Biochemist: The target is a flagellar basal-body/hook protein C-terminal domain-containing protein from Haematospirillum.

Target sequence: MSDISSIAASGMKAASIKAAVEATNIANIRSGAAMPEPGKSYDGYVAQEAVFTSQPGSGVVAGVRPVTPAFVATPGAGGVAQAAPNVDLASSILSLKTAETAYKASASLLDSEREQDRTLLDTVA

Starting minibinder: MTAAEILRRTAELYRSYLENGGVTPEARRTMRRLREEAREEVDDEFVRRIVGGFLQGYPDGDMSDEQAEAIIAALEEFAEALED

This is the structural model for those sequences.
């Protein structure tokens, strides 16, 4: 696989991981818990974020790590504060759309590389 | 089933939530079928991951109208983009 094809493929994978993370965060934006007592852990959904590392000649590698802080205090039923996941709906939707754009750009690059290879093979008569 | 069709069917599940004020047994069965169809029939990794993510929370959680509407809009926009 050429460097361009490898970079394109890694970009598609990274964008897909980013999209999955954001979709999961959005689907779980209300999957919170009771406010933790001092010294106790939060038991609700912990939002995740994609982290990208450049790999020379190979493109990008995506990892996933928890968002900090894990929760924000919100008003709950009965007036009792609740712990909600640290997810911002508008930001997560934007990130999802950005991931789609990156995926399509990488897919286009990969398609162009494959088309060039096919054309070279077809020039032998 | 095409990737665009899976995305639109997933958006319809979220619409069903808004119209019914919750998850019906029929919607839950459809949700499970869509998860399997995306896994088995859709080659597009991006679409599989998006659908899997949105369906993960569908049957279990309290959902605001704003949340559901945002998800519907994103899914329909993604489906439209695949047809361009």
């Amino acid at each position: 696989m050429s460097d361009i094809s490898s970079i394109a493929a890694s970009g598609m994978k990274a964008a897909s991981i980013k999209a999955a993370v954001e979709a999961t965060n959005i689907a779980n934006i209300r999957s919170g818990a009771a406010m933790p007592e001092p010294g106790k852990s939060y038991d609700g959904y912990v939002a995740q974020e994609a982290v990208f590392t450049s790999q020379p000649g190979s493109g990008v590698v995506a990892g996933v790590r928890p968002v900090t802080p894990a929760f924000v205090a919100t008003p709950g039923a009965g007036g009792v504060a609740q712990a909600a996941p640290n997810v911002d709906l508008a930001s997560s939707i934007l990130s999802l759309k950005t991931a789609e754009t990156a995926y399509k750009a990488s897919a286009s690059l990969l398609d162009s590389e494959r088309e060039q290879d096919r054309t070279l093979l077809d020039t032998v008569a | 089933m095409t990737a665009a069709e899976i995305l639109r069917r997933t958006a319809e599940l979220y619409r069903s939530y808004l119209e019914n004020g919750g998850v019906t047994p029929e919607a839950r069965r459809t949700m499970r079928r869509l998860r399997e169809e995306a896994r088995e029939e859709v080659d597009d990794e991006f679409v599989r991951r998006i659908v899997g993510g949105f369906l993960q929370g569908y049957p279990d959680g309290d959902m605001s109208d704003e949340q559901a509407e945002a998800i519907i809009a994103a899914l329909e926009e993604f489906a439209e983009a695949l047809e361009d």

Structural biologist: Every structure and outcome here is computed, and none has been confirmed by experiment.

Biochemist: Do glutamate in place of the binder's Arg49 and leucine in place of Ala74 leave predicted binding unchanged?

Structural biologist: No, it goes up. Glu49 keeps arginine's contacts with target Ser16 and Ala20. Leu74 reaches target Ile93 and Lys97, where alanine only grazed Leu96, plausibly filling a gap. Binder Glu45 also gains a salt bridge to target Lys13. Both replacements enter the template, the best design so far.

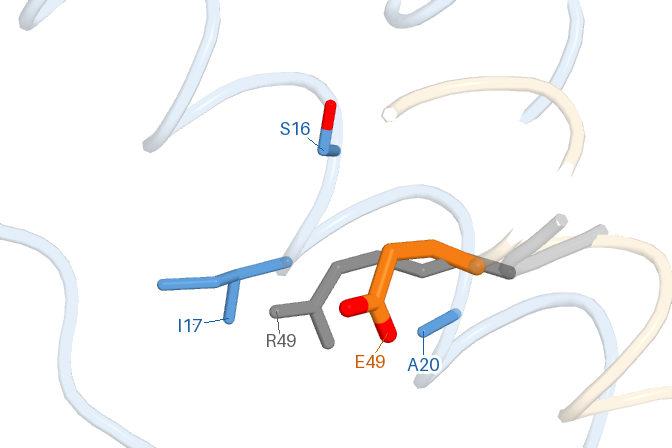
Glutamate in place of binder Arg49 near target Ser16, Ile17 and Ala20, with the old side chain gray, the new orange and the target's residues blue. Here and below, any dashes link polar atoms that lie close in one sampled model; only those that persist from model to model count as bonds in the text.

Biochemist: How do aspartate in place of Glu41 and threonine in place of Ile50 affect predicted binding?

Structural biologist: Positively. Position 41 has no lasting target contact either way. Position 50 trades target Ala19 for Leu96, while binder Phe46 gains Leu96 and a backbone hydrogen bond to target Ser16. The smaller threonine may let the helix settle, though neither replacement is isolated. Both join the template.

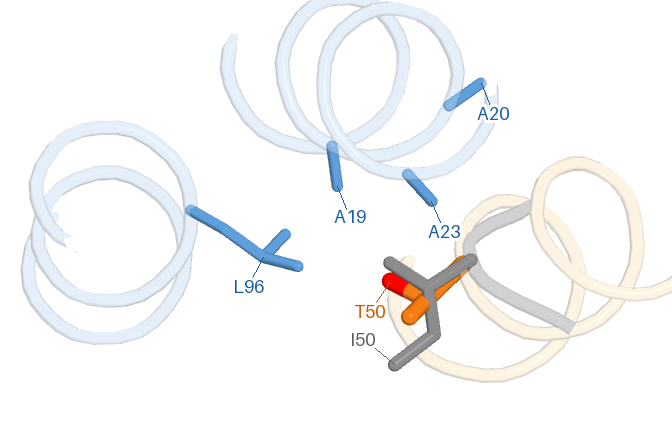
Threonine in place of binder Ile50, near target Ala19, Ala20, Ala23 and Leu96.

Biochemist: Do arginine in place of Phe54 and aspartate in place of Glu66 weaken or strengthen the modelled grip?

Structural biologist: They weaken it greatly. Phe54 lies against target Ala23, Ile26 and Leu96, a nonpolar patch ill suited to a charge. The binder shifts, taking Arg54 to target Val21, Thr24 and Val64, and Asp66 retains little of glutamate's contact with target Leu89.

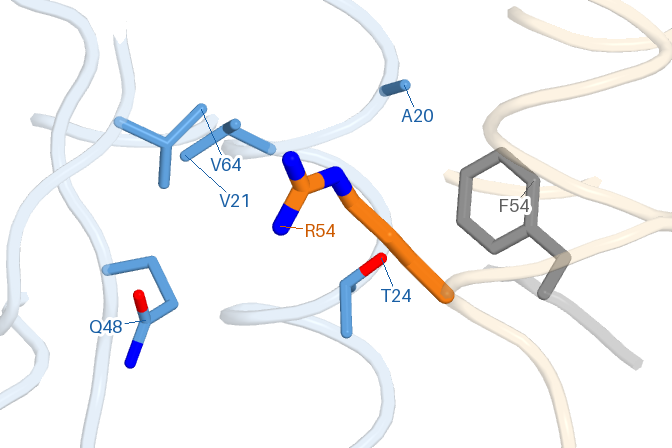
Arginine in place of binder Phe54, with the old binder overlaid on the new pose, near target Val21, Thr24 and Val64.

Biochemist: Is predicted binding unchanged with asparagine in place of Asp44 and arginine in place of Asp62?

Structural biologist: Yes, essentially. Asn44 sits more snugly against target Tyr103. Arg62 gives up the salt bridge to target Arg30 but touches Ser31 and hydrogen-bonds to the Gly32 backbone, perhaps compensating. The template stays.

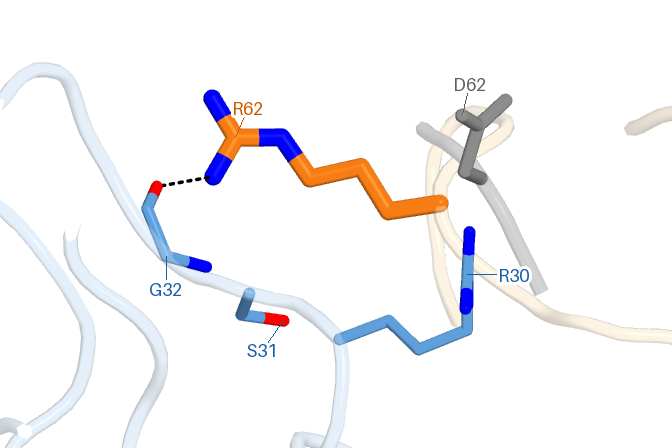
Arginine in place of binder Asp62, near target Arg30, Ser31 and Gly32.

Biochemist: What is the predicted effect of asparagine in place of Asp44 with glutamine in place of Asp60?

Structural biologist: Neutral. Asn44 again meets target Tyr103, and Gln60 reaches target Asn28, where aspartate had no stable contact. These extra loop contacts seem to add little.

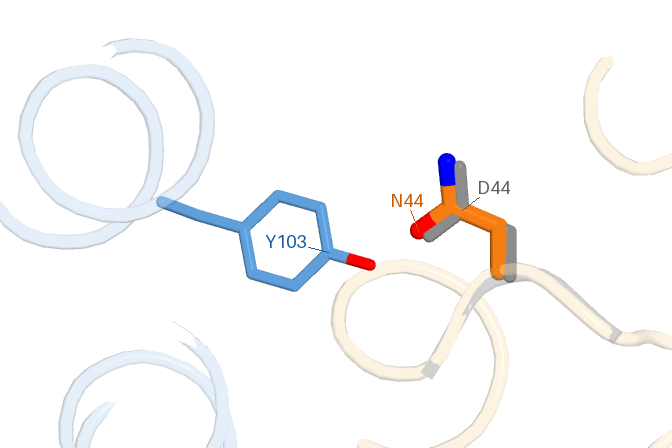
Asparagine in place of binder Asp44, beside target Tyr103.

Biochemist: Is the modelled grip weaker or stronger with tyrosine in place of Phe54 and methionine in place of Glu66?

Structural biologist: Far weaker, and the binder cannot be placed reliably. Tyrosine's hydroxyl may fit poorly in the nonpolar patch around target Ile26 and Leu96, but methionine, at the position facing target Leu89, could also contribute.

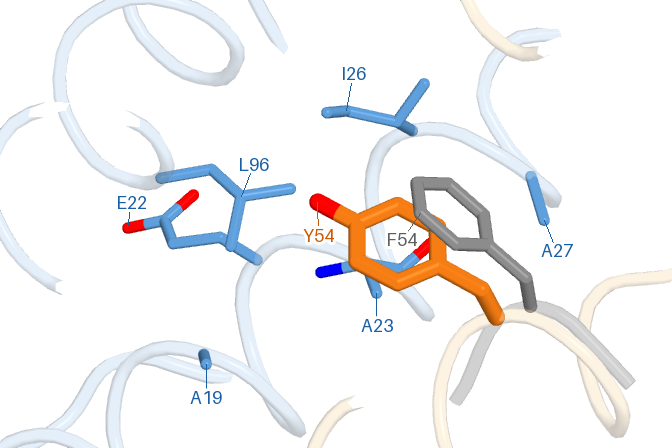
Tyrosine in place of binder Phe54, overlaid on the template's pose, near target Ala23, Ile26 and Leu96.

Biochemist: Do tyrosine in place of Glu66 and aspartate in place of Glu77 leave predicted binding unchanged?

Structural biologist: Yes, about the same. Tyr66 maintains the contact with target Leu89, while the shorter Asp77 loses the salt bridge to target Lys97. That bridge looks dispensable, unless tyrosine offsets its loss.

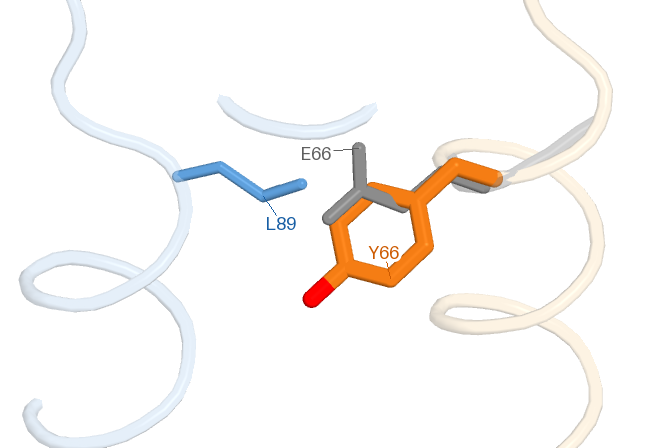
Tyrosine in place of binder Glu66, beside target Leu89.

Biochemist: What do serine in place of Gln56 and phenylalanine in place of Gln67 do to predicted binding?

Structural biologist: They lower it sharply. Gln67 hydrogen-bonds to the backbone of target Ile26 and Ala27. Phenylalanine keeps the contact with target Ile29 and adds Leu89, but cannot make those bonds, the likeliest cause. Ser56 merely brushes target Thr24 and Asn28, where glutamine had no settled contact.

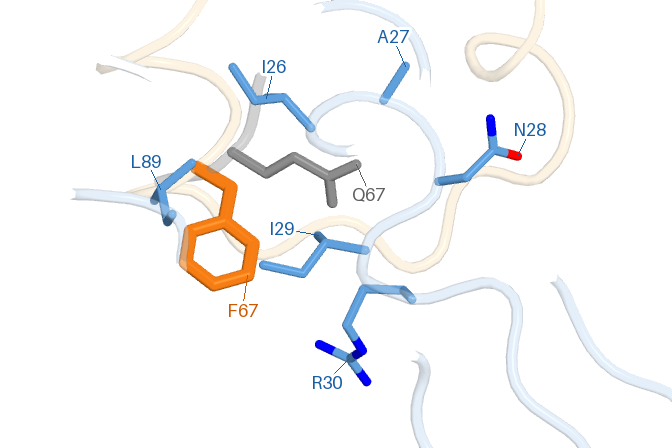
Phenylalanine in place of binder Gln67, near target Ile26, Ala27, Ile29 and Leu89.

Biochemist: Do threonine in place of Phe54 and phenylalanine in place of Leu74 loosen or tighten the modelled grip?

Structural biologist: They loosen it severely, leaving no trustworthy arrangement. Threonine is probably too small to span target Ala23, Ile26 and Leu96, and a ring at 74 may crowd target Ile93 and Lys97. Either could be responsible.

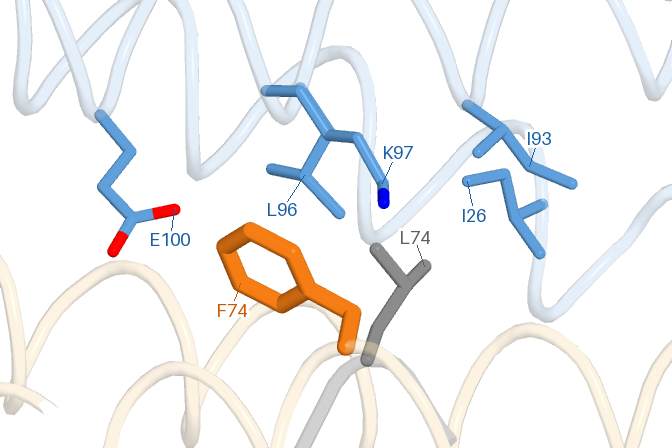
Phenylalanine in place of binder Leu74, near target Ile93, Leu96 and Lys97.

Biochemist: Does predicted binding hold steady with alanine in place of Gly57 and arginine in place of Asp62?

Structural biologist: Yes, roughly. Alanine's methyl rests on target Ala27, which glycine only skimmed. Arg62 scarcely meets the like-charged target Arg30, so that salt bridge again disappears without evident cost.

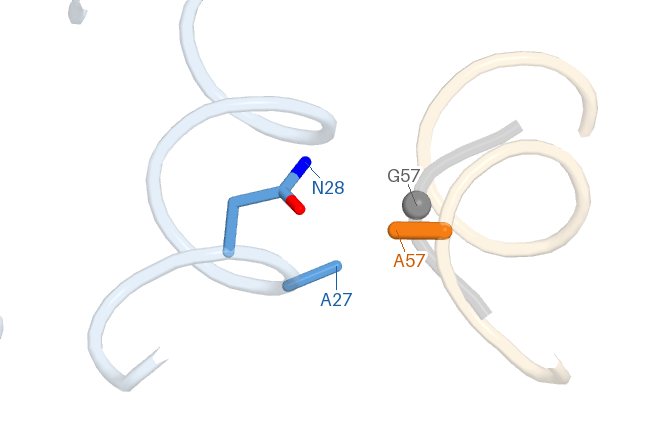
Alanine in place of binder Gly57, near target Ala27 and Asn28.

Biochemist: What is the predicted effect of arginine in place of Asp62 and valine in place of Met63?

Structural biologist: Neutral. The bridge to target Arg30 goes, as does methionine's faint contact with it. Binder Gln56 and Tyr58 gain backbone hydrogen bonds to target Asn28, while binder Phe46 loses its bond to target Ser16, possibly an even trade.

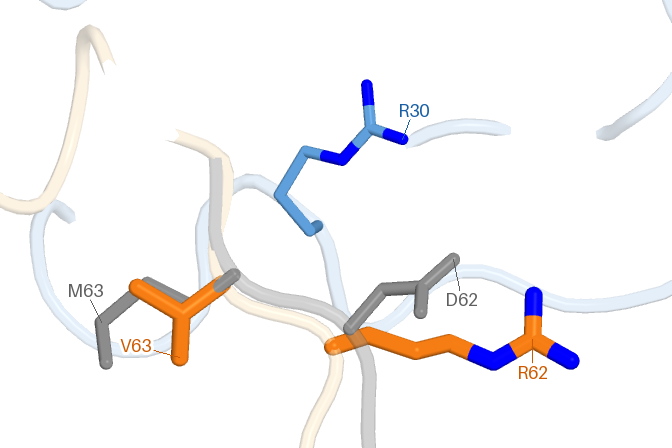
Arginine in place of binder Asp62 and valine in place of Met63, near target Arg30.

Biochemist: Do leucine in place of Gly53 and tyrosine in place of Leu74 weaken or strengthen the modelled grip?

Structural biologist: They weaken it greatly, and the binder's position becomes uncertain. Gly53 lies close to target Ala20, Ala23 and Thr24, probably leaving little room for leucine. Tyrosine, like phenylalanine, may be too bulky beside target Ile93 and Lys97. This variant cannot separate the two.

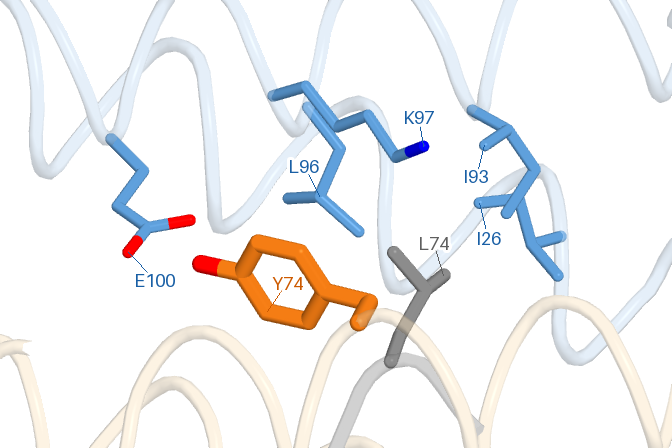
Tyrosine in place of binder Leu74, near target Ile93, Leu96 and Lys97.

Biochemist: Do aspartate in place of Glu77 and isoleucine in place of Ala81 leave predicted binding unchanged?

Structural biologist: No, it goes down. The bridge to target Lys97 is lost, and Ile81 presses against target Lys104, which alanine hardly reached. Binder Glu45 also leaves target Lys13. Asp77 was tolerated alongside Tyr66, so isoleucine's bulk among charged residues is suspect, though unproven.

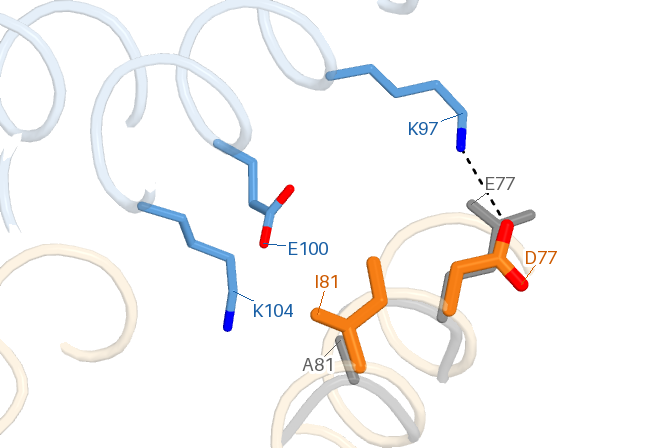
Isoleucine in place of binder Ala81 and aspartate in place of Glu77, near target Lys97, Glu100 and Lys104.

Biochemist: How do tyrosine in place of Glu49 and glutamate in place of Phe54 affect predicted binding?

Structural biologist: Very negatively. The binder shifts, Tyr49 keeps target Ala20 but loses Ser16, and Glu54 finds no lasting partner. Binder Phe46 also loses its hold on target Ser16 and Leu96. A carboxylate probably cannot substitute for the ring on that nonpolar patch.

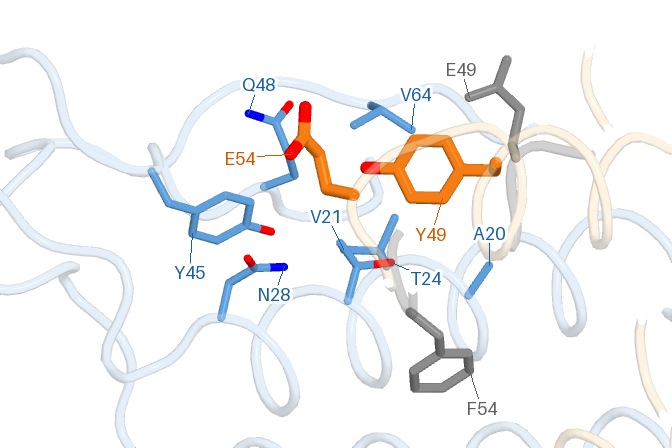
Tyrosine in place of binder Glu49 and glutamate in place of Phe54, with the old binder overlaid on the new pose, near target Ala20, Val21 and Thr24.

Biochemist: Is the modelled grip weaker or stronger with leucine in place of Glu45 and isoleucine in place of Phe78?

Structural biologist: Neither, it is essentially unchanged. Leu45 keeps target Lys13 and Ser16 but loses Tyr103. Ile78 only grazes target Leu96 and Glu100, which the ring covered. Binder Leu74 moves its contact from target Ile93 to Leu96, perhaps making up the difference.

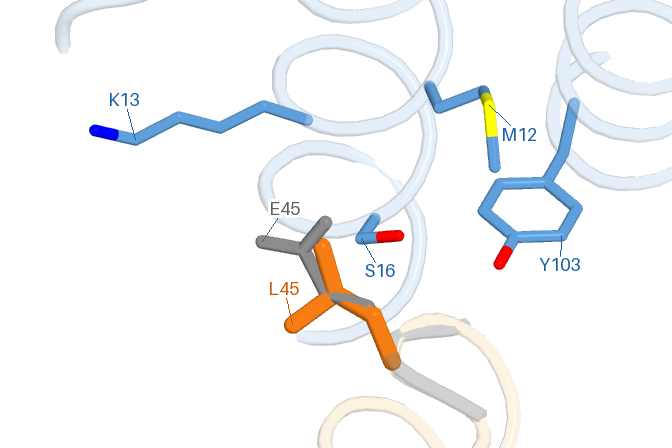
Leucine in place of binder Glu45, near target Met12, Lys13, Ser16 and Tyr103.

Biochemist: Is predicted binding unchanged with glutamate in place of Phe46 and valine in place of Phe54?

Structural biologist: No, it falls steeply, with no dependable placement. Phe46 nestles among target Ala19, Leu96, Ala99, Glu100 and Tyr103, where glutamate would probably bury a charge beside another acid. Valine would cover less of Phe54's patch. Their separate costs are unknown.

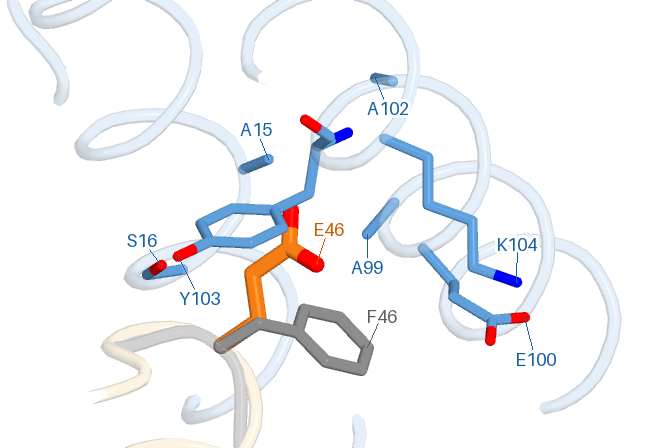
Glutamate in place of binder Phe46, overlaid on the template's pose, near target Ala99, Glu100 and Tyr103.

Biochemist: Which design is best overall?

Structural biologist: The second variant, carrying Asp41, Glu49, Thr50 and Leu74. It is predicted to bind far better than the start, with a confidently modelled interface.

Final sequence: MTAAEILRRTAELYRSYLENGGVTPEARRTMRRLREEAREDVDDEFVRETVGGFLQGYPDGDMSDEQAEAIIALLEEFAEALED

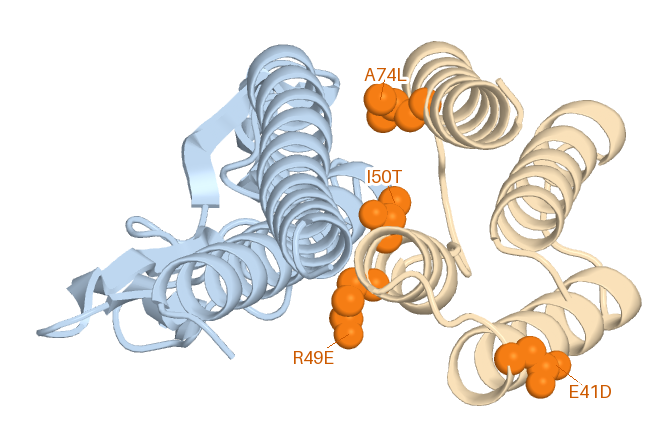
The whole final complex, with the target pale blue, the binder pale orange and side chains that differ from the start as orange spheres.

Biochemist: What does this target want from a binder?

Structural biologist: The predictions favor nonpolar cover around target Leu96, from binder Phe46 and Phe54, with Leu74 nearby against target Ile93 and Lys97. Every variant replacing Phe54 fares far worse, though each carries a second replacement. They also favor a hydrogen-bonding side chain, Gln67, facing the backbone of target Ile26 and Ala27, and compact residues at binder positions 50, 53 and 81.

Binder positions 44, 45, 62 and 78 look more forgiving, and the salt bridge to target Arg30 seems optional. The variants argue against charges at binder positions 46 and 54, rings at 67 and 74, and bulk where the helices approach closely.